Scientist: Our target is 3-dehydroquinate dehydratase from Thermodesulfatator, or perhaps one domain of it. This enzyme catalyses a step of the shikimate pathway. The binder is a helical miniprotein of 81 residues.
Target sequence: MICVSLVEKTRGEALQALARAESLADLIEIRLDALESPEIDLFLERANKSLLFTYRAREEGGLKESSLEERLNYLNQAAQKKAFAVDLELASGEQAISELKRACQKTKLLLSFHNFQGTPAQEELKEIARQMKEAGADLGKIVTYAREPEEALIPLSLISWARKELSFPLIAFAMGEAGCFSRVVCLLLGSPWTYAALPLGEKAAPGQLRADTLRSIFEKLKTT
Starting binder: MESDDDLPSEAEFDRLLERIAAFDPRYRRLVEVFRELFREAGRAAKRSLVRAFDYLVRKAAEHPAEYRAFFDELRDFLDRQ

Predicted complex (target, then binder):
């Protein structure tokens, strides 16, 4: 699946971006931290594709300051309204995760980890994935930063390992120009989805690819 | 779209793919998948692919048991689809 991330600042711009994303995406991520006035209902009413709601914490790459309480308030609303998925950082802690998990009756709980400074050792990332599963996530997301392409092989190696050893769906790749290939290759290893930007849209993270490019790639790969 | 200085050539990437195919005939489907990926990829993805695969091919020649595992995992996943 291709997940298109929307990072528009106003509700009006985000709804226009949502409409443009419908032809390119299998899943659409609403970055609530990008919105001047965060909103759940309007996106759920207008979308024809599944929605992922994310309120990214500033310390893991969020676009504005926010309290954990505020982030949980919106993610709980999205889960109660049966959004496809909600994204919460593993670092939010057991109490926050347990609270959000209780709201996830029909909603997938995605727990996430981002390191913008580099790529930790493989065993450290494996431990993070185990903690995500133990905390009750339906799937995990581990994103690192690569200055050299070989660093991106570390998060990529987790996808098959988590599937085989943990029976746990894991999204994993590296940010940065050197890690750009990993945003495509992760799908070829069995990542549940990857993240992309709209053509002419803002990127949600360094190294994010255009959704039209990814769509074209995977349409051709289906016939190979 | 971009200057030629910013885009690796298909010929450059094809040389890396030929080396992968030489490691094991069972990598042929994987090689075709990556050829299509490269053709459709934008500038940043093309550069990233060439750099990553240049590294992998060199290491797989030097340490075949360790580094060919990456290609084996990709092949095995593609075969299950």
């Amino acid at each position: 699946m291709i997940c298109v991330s929307l990072v528009e600042k106003t509700r009006g711009e985000a709804l226009q971006a949502l409409a443009r994303a419908e032809s390119l995406a299998d899943l659409i991520e609403i970055r609530l931290d990008a919105l001047e006035s965060p909103e759940i209902d309007l996106f759920l009413e207008r979308a024809n594709k599944s929605l992922l709601f994310t309120y990214r914490a500033r310390e893991e790459g969020g676009l504005k300051e926010s309290s954990l309480e505020e982030r949980l308030n919106y993610l709980n609303q999205a889960a109660q309204k049966k959004a496809f998925a909600v994204d919460l950082e593993l670092a939010s802690g057991e109490q926050a995760i347990s609270e959000l998990k209780r709201a996830c009756q029909k909603t997938k709980l995605l727990l996430s980890f981002h390191n913008f400074q580099g790529t930790p050792a493989q065993e450290e990332l494996k431990e993070i994935a185990r903690q995500m599963k133990e905390a009750g996530a339906d799937l995990g997301k581990i994103v690192t930063y690569a200055r050299e392409p070989e660093e991106a092989l570390i998060p990529l190696s987790l996808i098959s390992w988590a599937r085989k050893e943990l029976s746990f769906p894991l999204i994993a790749f590296a940010m940065g120009e050197a890690g750009c290939f990993s945003r495509v290759v992760c799908l070829l290893l069995g990542s549940p989805w990857t993240y992309a930007a709209l053509p002419l849209g803002e990127k949600a993270a360094p190294g994010q690819l255009r959704a039209d490019t990814l769509r074209s790639i995977f349409e051709k790969l289906k016939t190979t | 779209m971009e200057s030629d200085d910013d885009l690796p050539s298909e010929a450059e990437f094809d040389r890396l793919l030929e080396r992968i195919a030489a490691f094991d005939p069972r990598y042929r489907r994987l090689v075709e998948v990556f050829r299509e990926l490269f053709r459709e990829a934008g500038r940043a993805a093309k550069r990233s692919l060439v750099r990553a695969f240049d590294y992998l091919v060199r290491k797989a020649a030097e340490h075949p048991a360790e580094y060919r595992a990456f290609f084996d995992e990709l092949r095995d996943f593609l075969d299950r689809q």
What does the site look like?

Colleague: It is mostly helical. Its middle is greasy, with the target's V184, V185, L188 and L189, and F181 and L153 extend that surface. Charge sits around it: K220 on one side, R163 and K164 on another, E148, E150 and E177 elsewhere. The binder lays its helices 2, 3 and 4 against this. Nobody has measured binding here: the structures and the effects we discuss all come out of a prediction model.

Scientist: Then start with helix 3, where Y55 sits. What would you expect Y55D to do to the strength of binding, if anything?

Colleague: Probably weaken it, and by a lot, according to the prediction. In the starting design Y55 lies against the target's E150 and L153. With D55 the model no longer settles on a trustworthy placement, so there are no new contacts to read. A likely reason is that a small acid gives up the aromatic surface and brings negative charge towards E150. The starting design stays the running best.

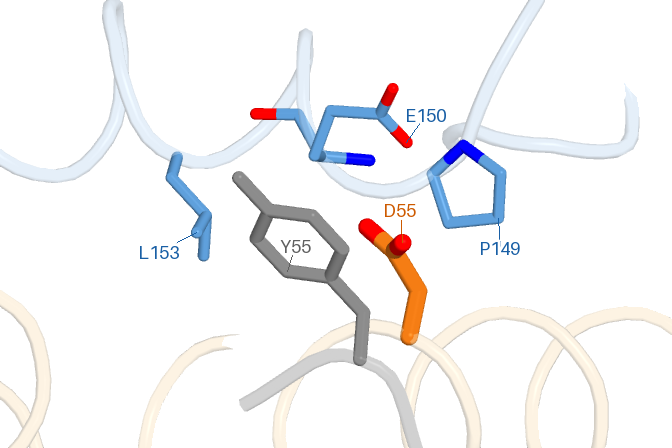
Close-up of Y55D, with the old side chain gray, the new one orange, and the target's P149, E150 and L153 blue. Each close-up shows one of several predicted models, with close polar atoms joined by dashes; a bond that most other predictions lack is treated as absent in the text.

Scientist: Now helix 2. What's the predicted binding outcome of V33S?

Colleague: A reduction, a plain one. V33 packs against the target's L188 and L221. S33 loses L188 and only grazes L221 and T224. Presumably a small polar side chain is a poor partner for two leucines. V33 stays.

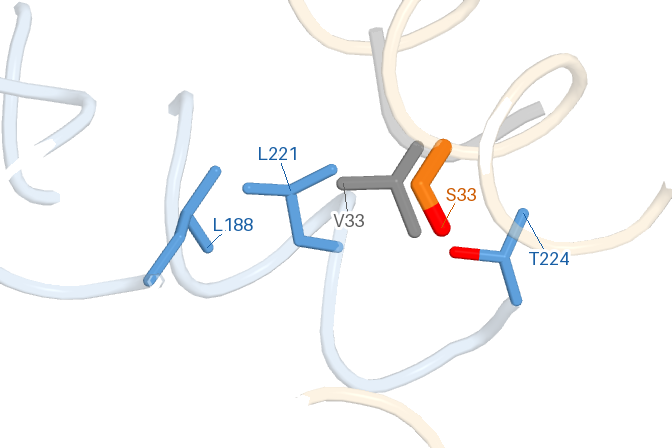
Close-up of V33S, with the target's L188, L221 and T224.

Scientist: Next is F77, near the end of helix 4. Does F77N make this binder a better binder?

Colleague: Yes, it does, and the predicted gain is large. F77 rests on the target's L188, L189 and G190. N77 keeps only L189 as a packing partner, but its side chain hydrogen-bonds to the backbone of L188. Perhaps a polar group suits this spot because there is backbone to bond with, though one hydrogen bond hardly accounts for so big a gain. N77 is carried forward in the running best.

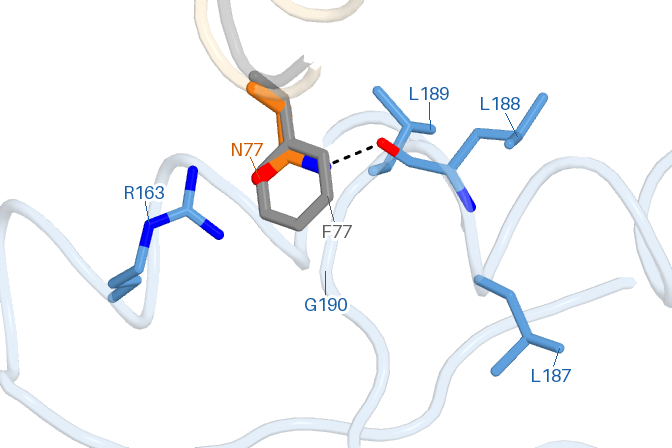
Close-up of F77N, with the target's R163, L187, L188, L189 and G190.

Scientist: Back to helix 2 for E40F. Is this variant a poorer binder of the target than the running best?

Colleague: Yes, a poorer binder by the prediction, and plainly so. E40 hydrogen-bonds to the target's S216 and packs on I217 and K220. F40 holds on to K220 alone. The likely cost is polarity and charge: phenylalanine can neither make that hydrogen bond nor offer a negative charge to a lysine. Some helix 3 contacts, from R47 and S48, fade too. E40 stays.

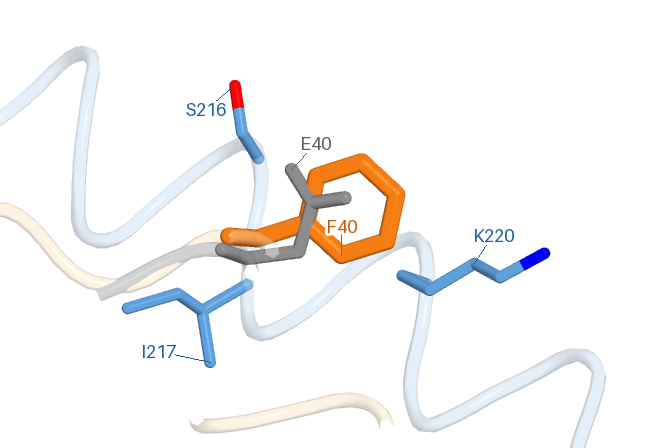
Close-up of E40F, with the target's S216, I217 and K220.

Scientist: On helix 4, what would you expect E73D to do to the strength of binding, if anything?

Colleague: Probably strengthen it; the predicted gain is plain. E73 packs on the target's S160, hydrogen-bonds to it, and forms a salt bridge with K164. D73 keeps the packing and the salt bridge but drops the hydrogen bond. Contacts elsewhere come and go, and on balance they don't explain why the shorter acid does better. D73 joins N77 in the running best.

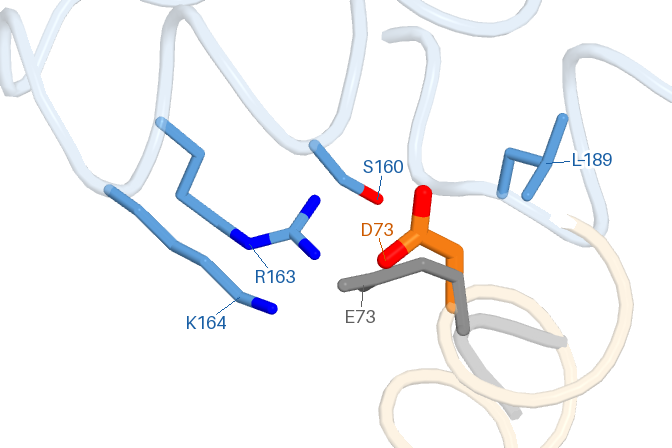
Close-up of E73D, with the target's S160, R163, K164 and L189.

Scientist: R80 is almost at the binder's end. What's the binding outcome of R80Q?

Colleague: No meaningful shift is predicted. R80 lies along the target's R163, two positive charges side by side. Q80 has no lasting contact with the target. Losing the contact and losing the repulsion may roughly cancel. The running best keeps R80.

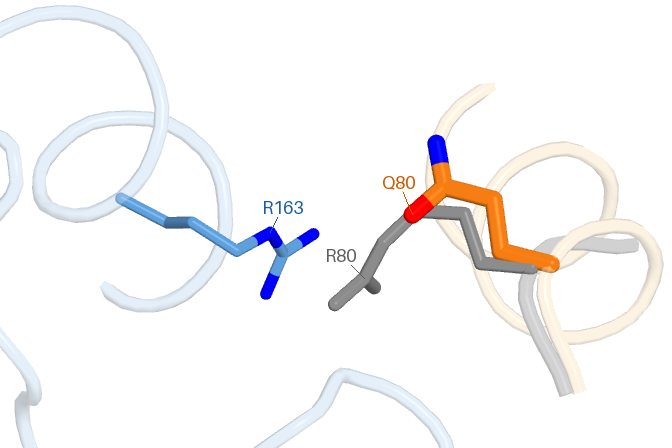
Close-up of R80Q, with the target's R163.

Scientist: Return to position 77, now asparagine. Does N77Q make this binder a better binder?

Colleague: No, it's predicted to be no different. N77 bonds to the backbone of the target's L188 and touches L189. Q77 still touches L189 but hydrogen-bonds to R163 instead, while the binder's R80 lets go of R163. Both side chains are polar amides, and each finds a polar partner, which may be why they come out level. N77 stays.

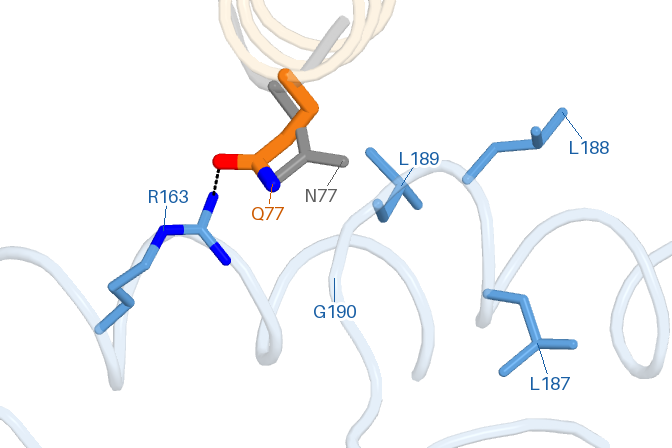
Close-up of N77Q, with the target's R163, L187, L188, L189 and G190.

Scientist: And position 73 again, now aspartate. Is the D73T variant a poorer binder of the target than the running best?

Colleague: Yes, and the predicted drop is large. D73 packs on the target's S160 and pairs with K164. T73 loses both and leans on L189 instead. The probable reason is charge: threonine has none to offer the lysine, whereas glutamate and aspartate both do. F70, also on helix 4, loses its hold on L153 and L156 as well. D73 stays.

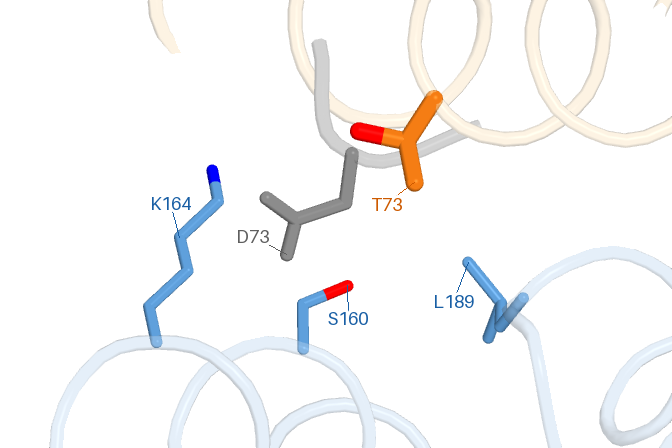
Close-up of D73T, with the target's S160, K164 and L189.

Scientist: Turn to the start of helix 3. What would you expect A45L to do to the strength of binding, if anything?

Colleague: Probably strengthen it, with a plain predicted gain. A45 only brushes the target's C180 and F181. L45 packs firmly on both and reaches V184. A larger greasy side chain likely covers more of this greasy patch. Nearby, S48 also picks up hydrogen bonds to the backbone of A178 and C180. L45 goes into the running best, alongside N77 and D73.

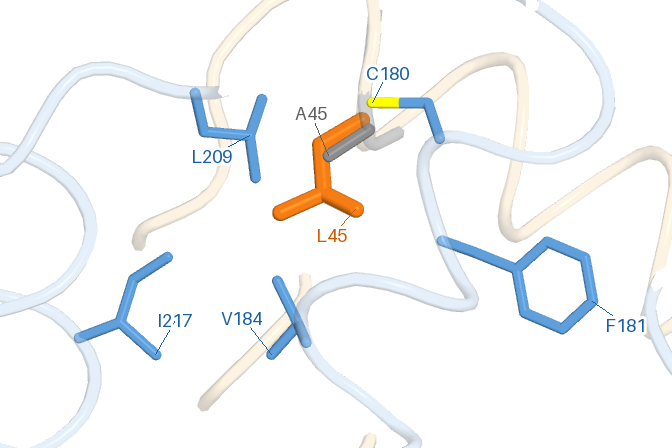
Close-up of A45L, with the target's C180, F181, V184, L209 and I217.

Scientist: Its neighbour is A44. What's the binding outcome of A44Y?

Colleague: No meaningful shift, as modelled. A44 has only a glancing touch on the target's C180. Y44 packs on E177 instead, but the binder's D76 loses its salt bridge with K164. One contact gained and one lost may balance out. A44 stays.

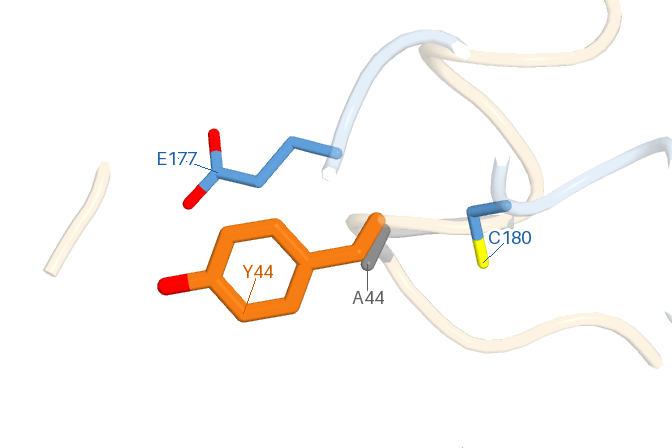
Close-up of A44Y, with the target's E177 and C180.

Scientist: Does L45V make this binder a better binder?

Colleague: No, it's no different in the prediction. L45 packs on the target's C180, F181 and V184. V45 keeps all three and adds L209, while S48 gives up its hydrogen bonds to the backbone of A178 and C180. Valine is also greasy, which probably lets it do much the same job. L45 stays.

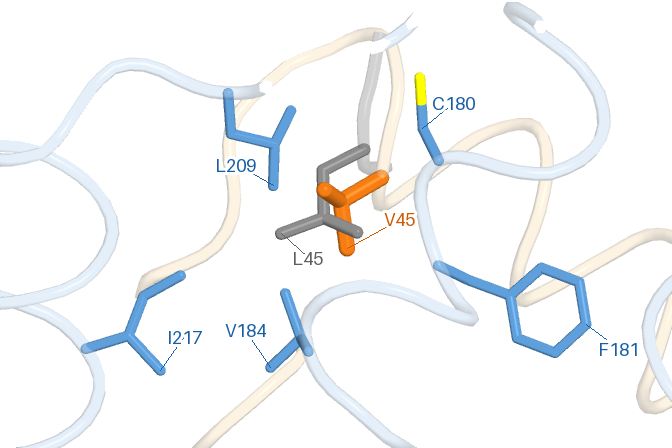
Close-up of L45V, with the target's C180, F181, V184, L209 and I217.

Scientist: On helix 2, is the L37M variant a poorer binder of the target than the running best?

Colleague: No, the model makes it an equivalent binder. L37 packs on the target's V184 and I217. M37 keeps V184 and trades I217 for L188. One greasy side chain replaces another of similar size, so a level result is unsurprising. L37 stays.

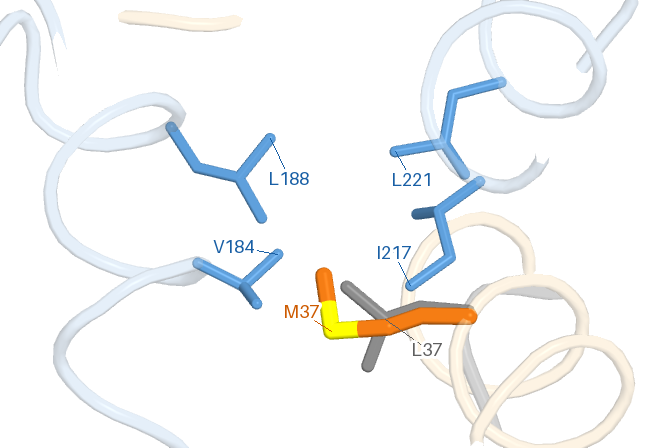
Close-up of L37M, with the target's V184, L188, I217 and L221.

Scientist: S48 is on helix 3. What would you expect S48M to do to the strength of binding, if anything?

Colleague: Probably nothing. S48 packs on the target's C180 and F181, and its side chain hydrogen-bonds to the backbone across E177, A178, C180 and F181. M48 gives up those bonds but packs more widely, on P149, A178, C180 and F181. Greasy contact may be making up for the lost polar ones. S48 stays.

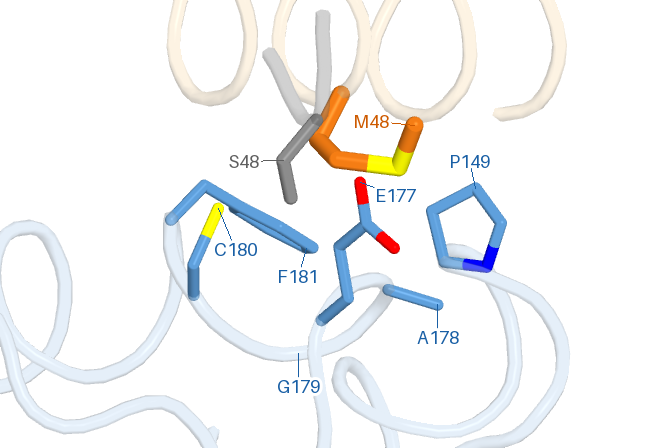
Close-up of S48M, with the target's P149, E177, A178, G179, C180 and F181.

Scientist: What's the binding outcome of A44P?

Colleague: No meaningful shift is expected. A44 and P44 both just graze the target's C180. With so little contact at stake, the side chain here seems to matter little, as with tyrosine. The running best keeps A44.

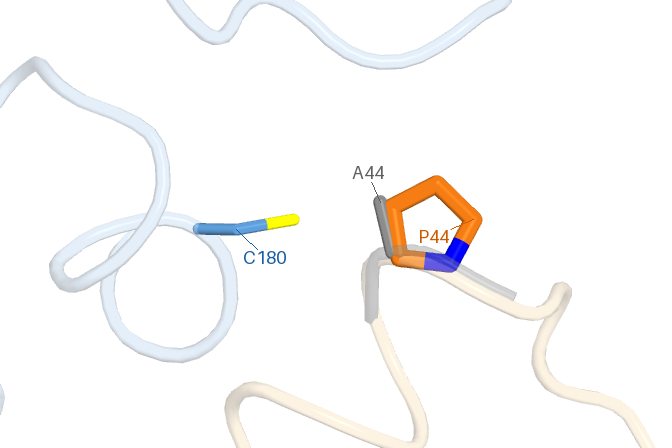
Close-up of A44P, with the target's C180.

Scientist: Further along helix 3, does A52D make this binder a better binder?

Colleague: No, a worse one, by a plain predicted margin. A52 packs on the target's F181. D52 still touches F181 and adds P149, so the local contacts alone don't show the harm. An acid is a poor match for such greasy neighbours, which may be the cost. Elsewhere F34 comes away from V185 and L188, and L45 from C180. A52 stays.

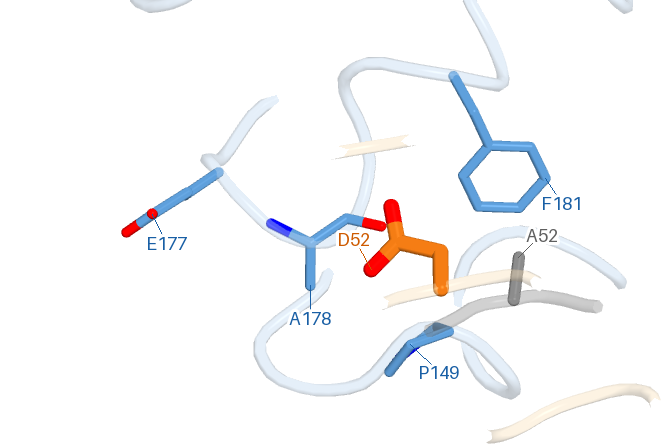
Close-up of A52D, with the target's P149, E177, A178 and F181.

Scientist: Try N77Q again, now that L45 is in place. Is it a poorer binder of the target than the running best?

Colleague: No, an equivalent binder, on the model's reckoning. N77 bonds to the backbone of the target's L188 and packs on L188 and L189. Q77 again switches to R163 while keeping L189. This time V33 loses L188, and D76 loses K164. Even so the two amides come out level, as they do without L45. N77 stays.

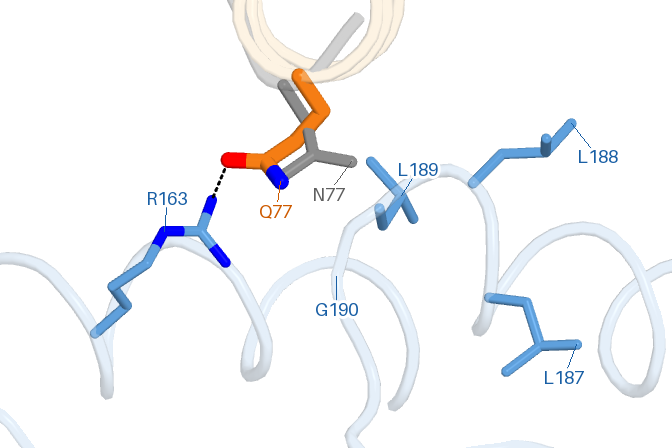
Close-up of N77Q in the design carrying L45, with the target's R163, L187, L188, L189 and G190.

Scientist: So which design ends up on top?

Colleague: The one carrying F77N, E73D and A45L. Its predicted advantage over the starting design is large, and the model is confident of the interface.
Final binder: MESDDDLPSEAEFDRLLERIAAFDPRYRRLVEVFRELFREAGRALKRSLVRAFDYLVRKAAEHPAEYRAFFDDLRDNLDRQ

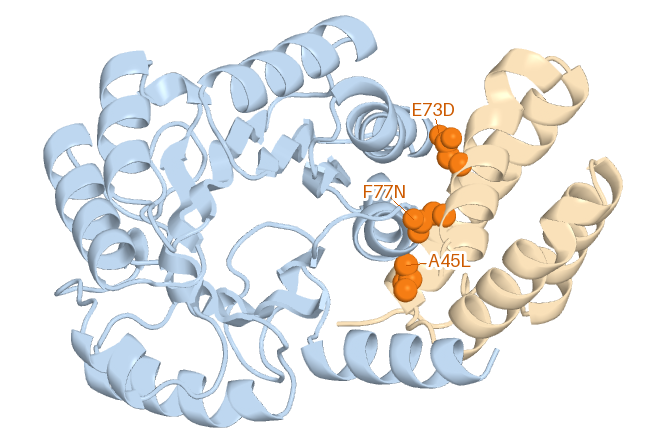
The whole final complex, with the target pale blue, the binder pale orange, and the side chains that differ from the start as orange spheres.

Scientist: What does this target want from a binder, then?

Colleague: The predictions favor a greasy core with polar groups placed around it. On helix 2, position 33 wants a greasy side chain against L188 and L221, not serine. Position 37 accepts leucine or methionine. Position 40 favors glutamate, near S216 and K220, over phenylalanine.

On helix 3, position 45 wants more bulk than alanine, and leucine or valine serves against C180, F181 and V184. Position 55 favors tyrosine, and position 52 small, uncharged alanine; aspartate is the change to avoid at both. Position 48 takes serine or methionine, and position 44 looks indifferent.

On helix 4, position 73 wants an acid facing K164, with aspartate ahead of glutamate for reasons the contacts don't show. Position 77 favors a polar amide, asparagine or glutamine, over phenylalanine. Position 80 does as well with glutamine as with arginine.

F34, L49, L56, F70 and L74 also pack on the target's greasy surface, but no round changes them, so their importance is only inferred.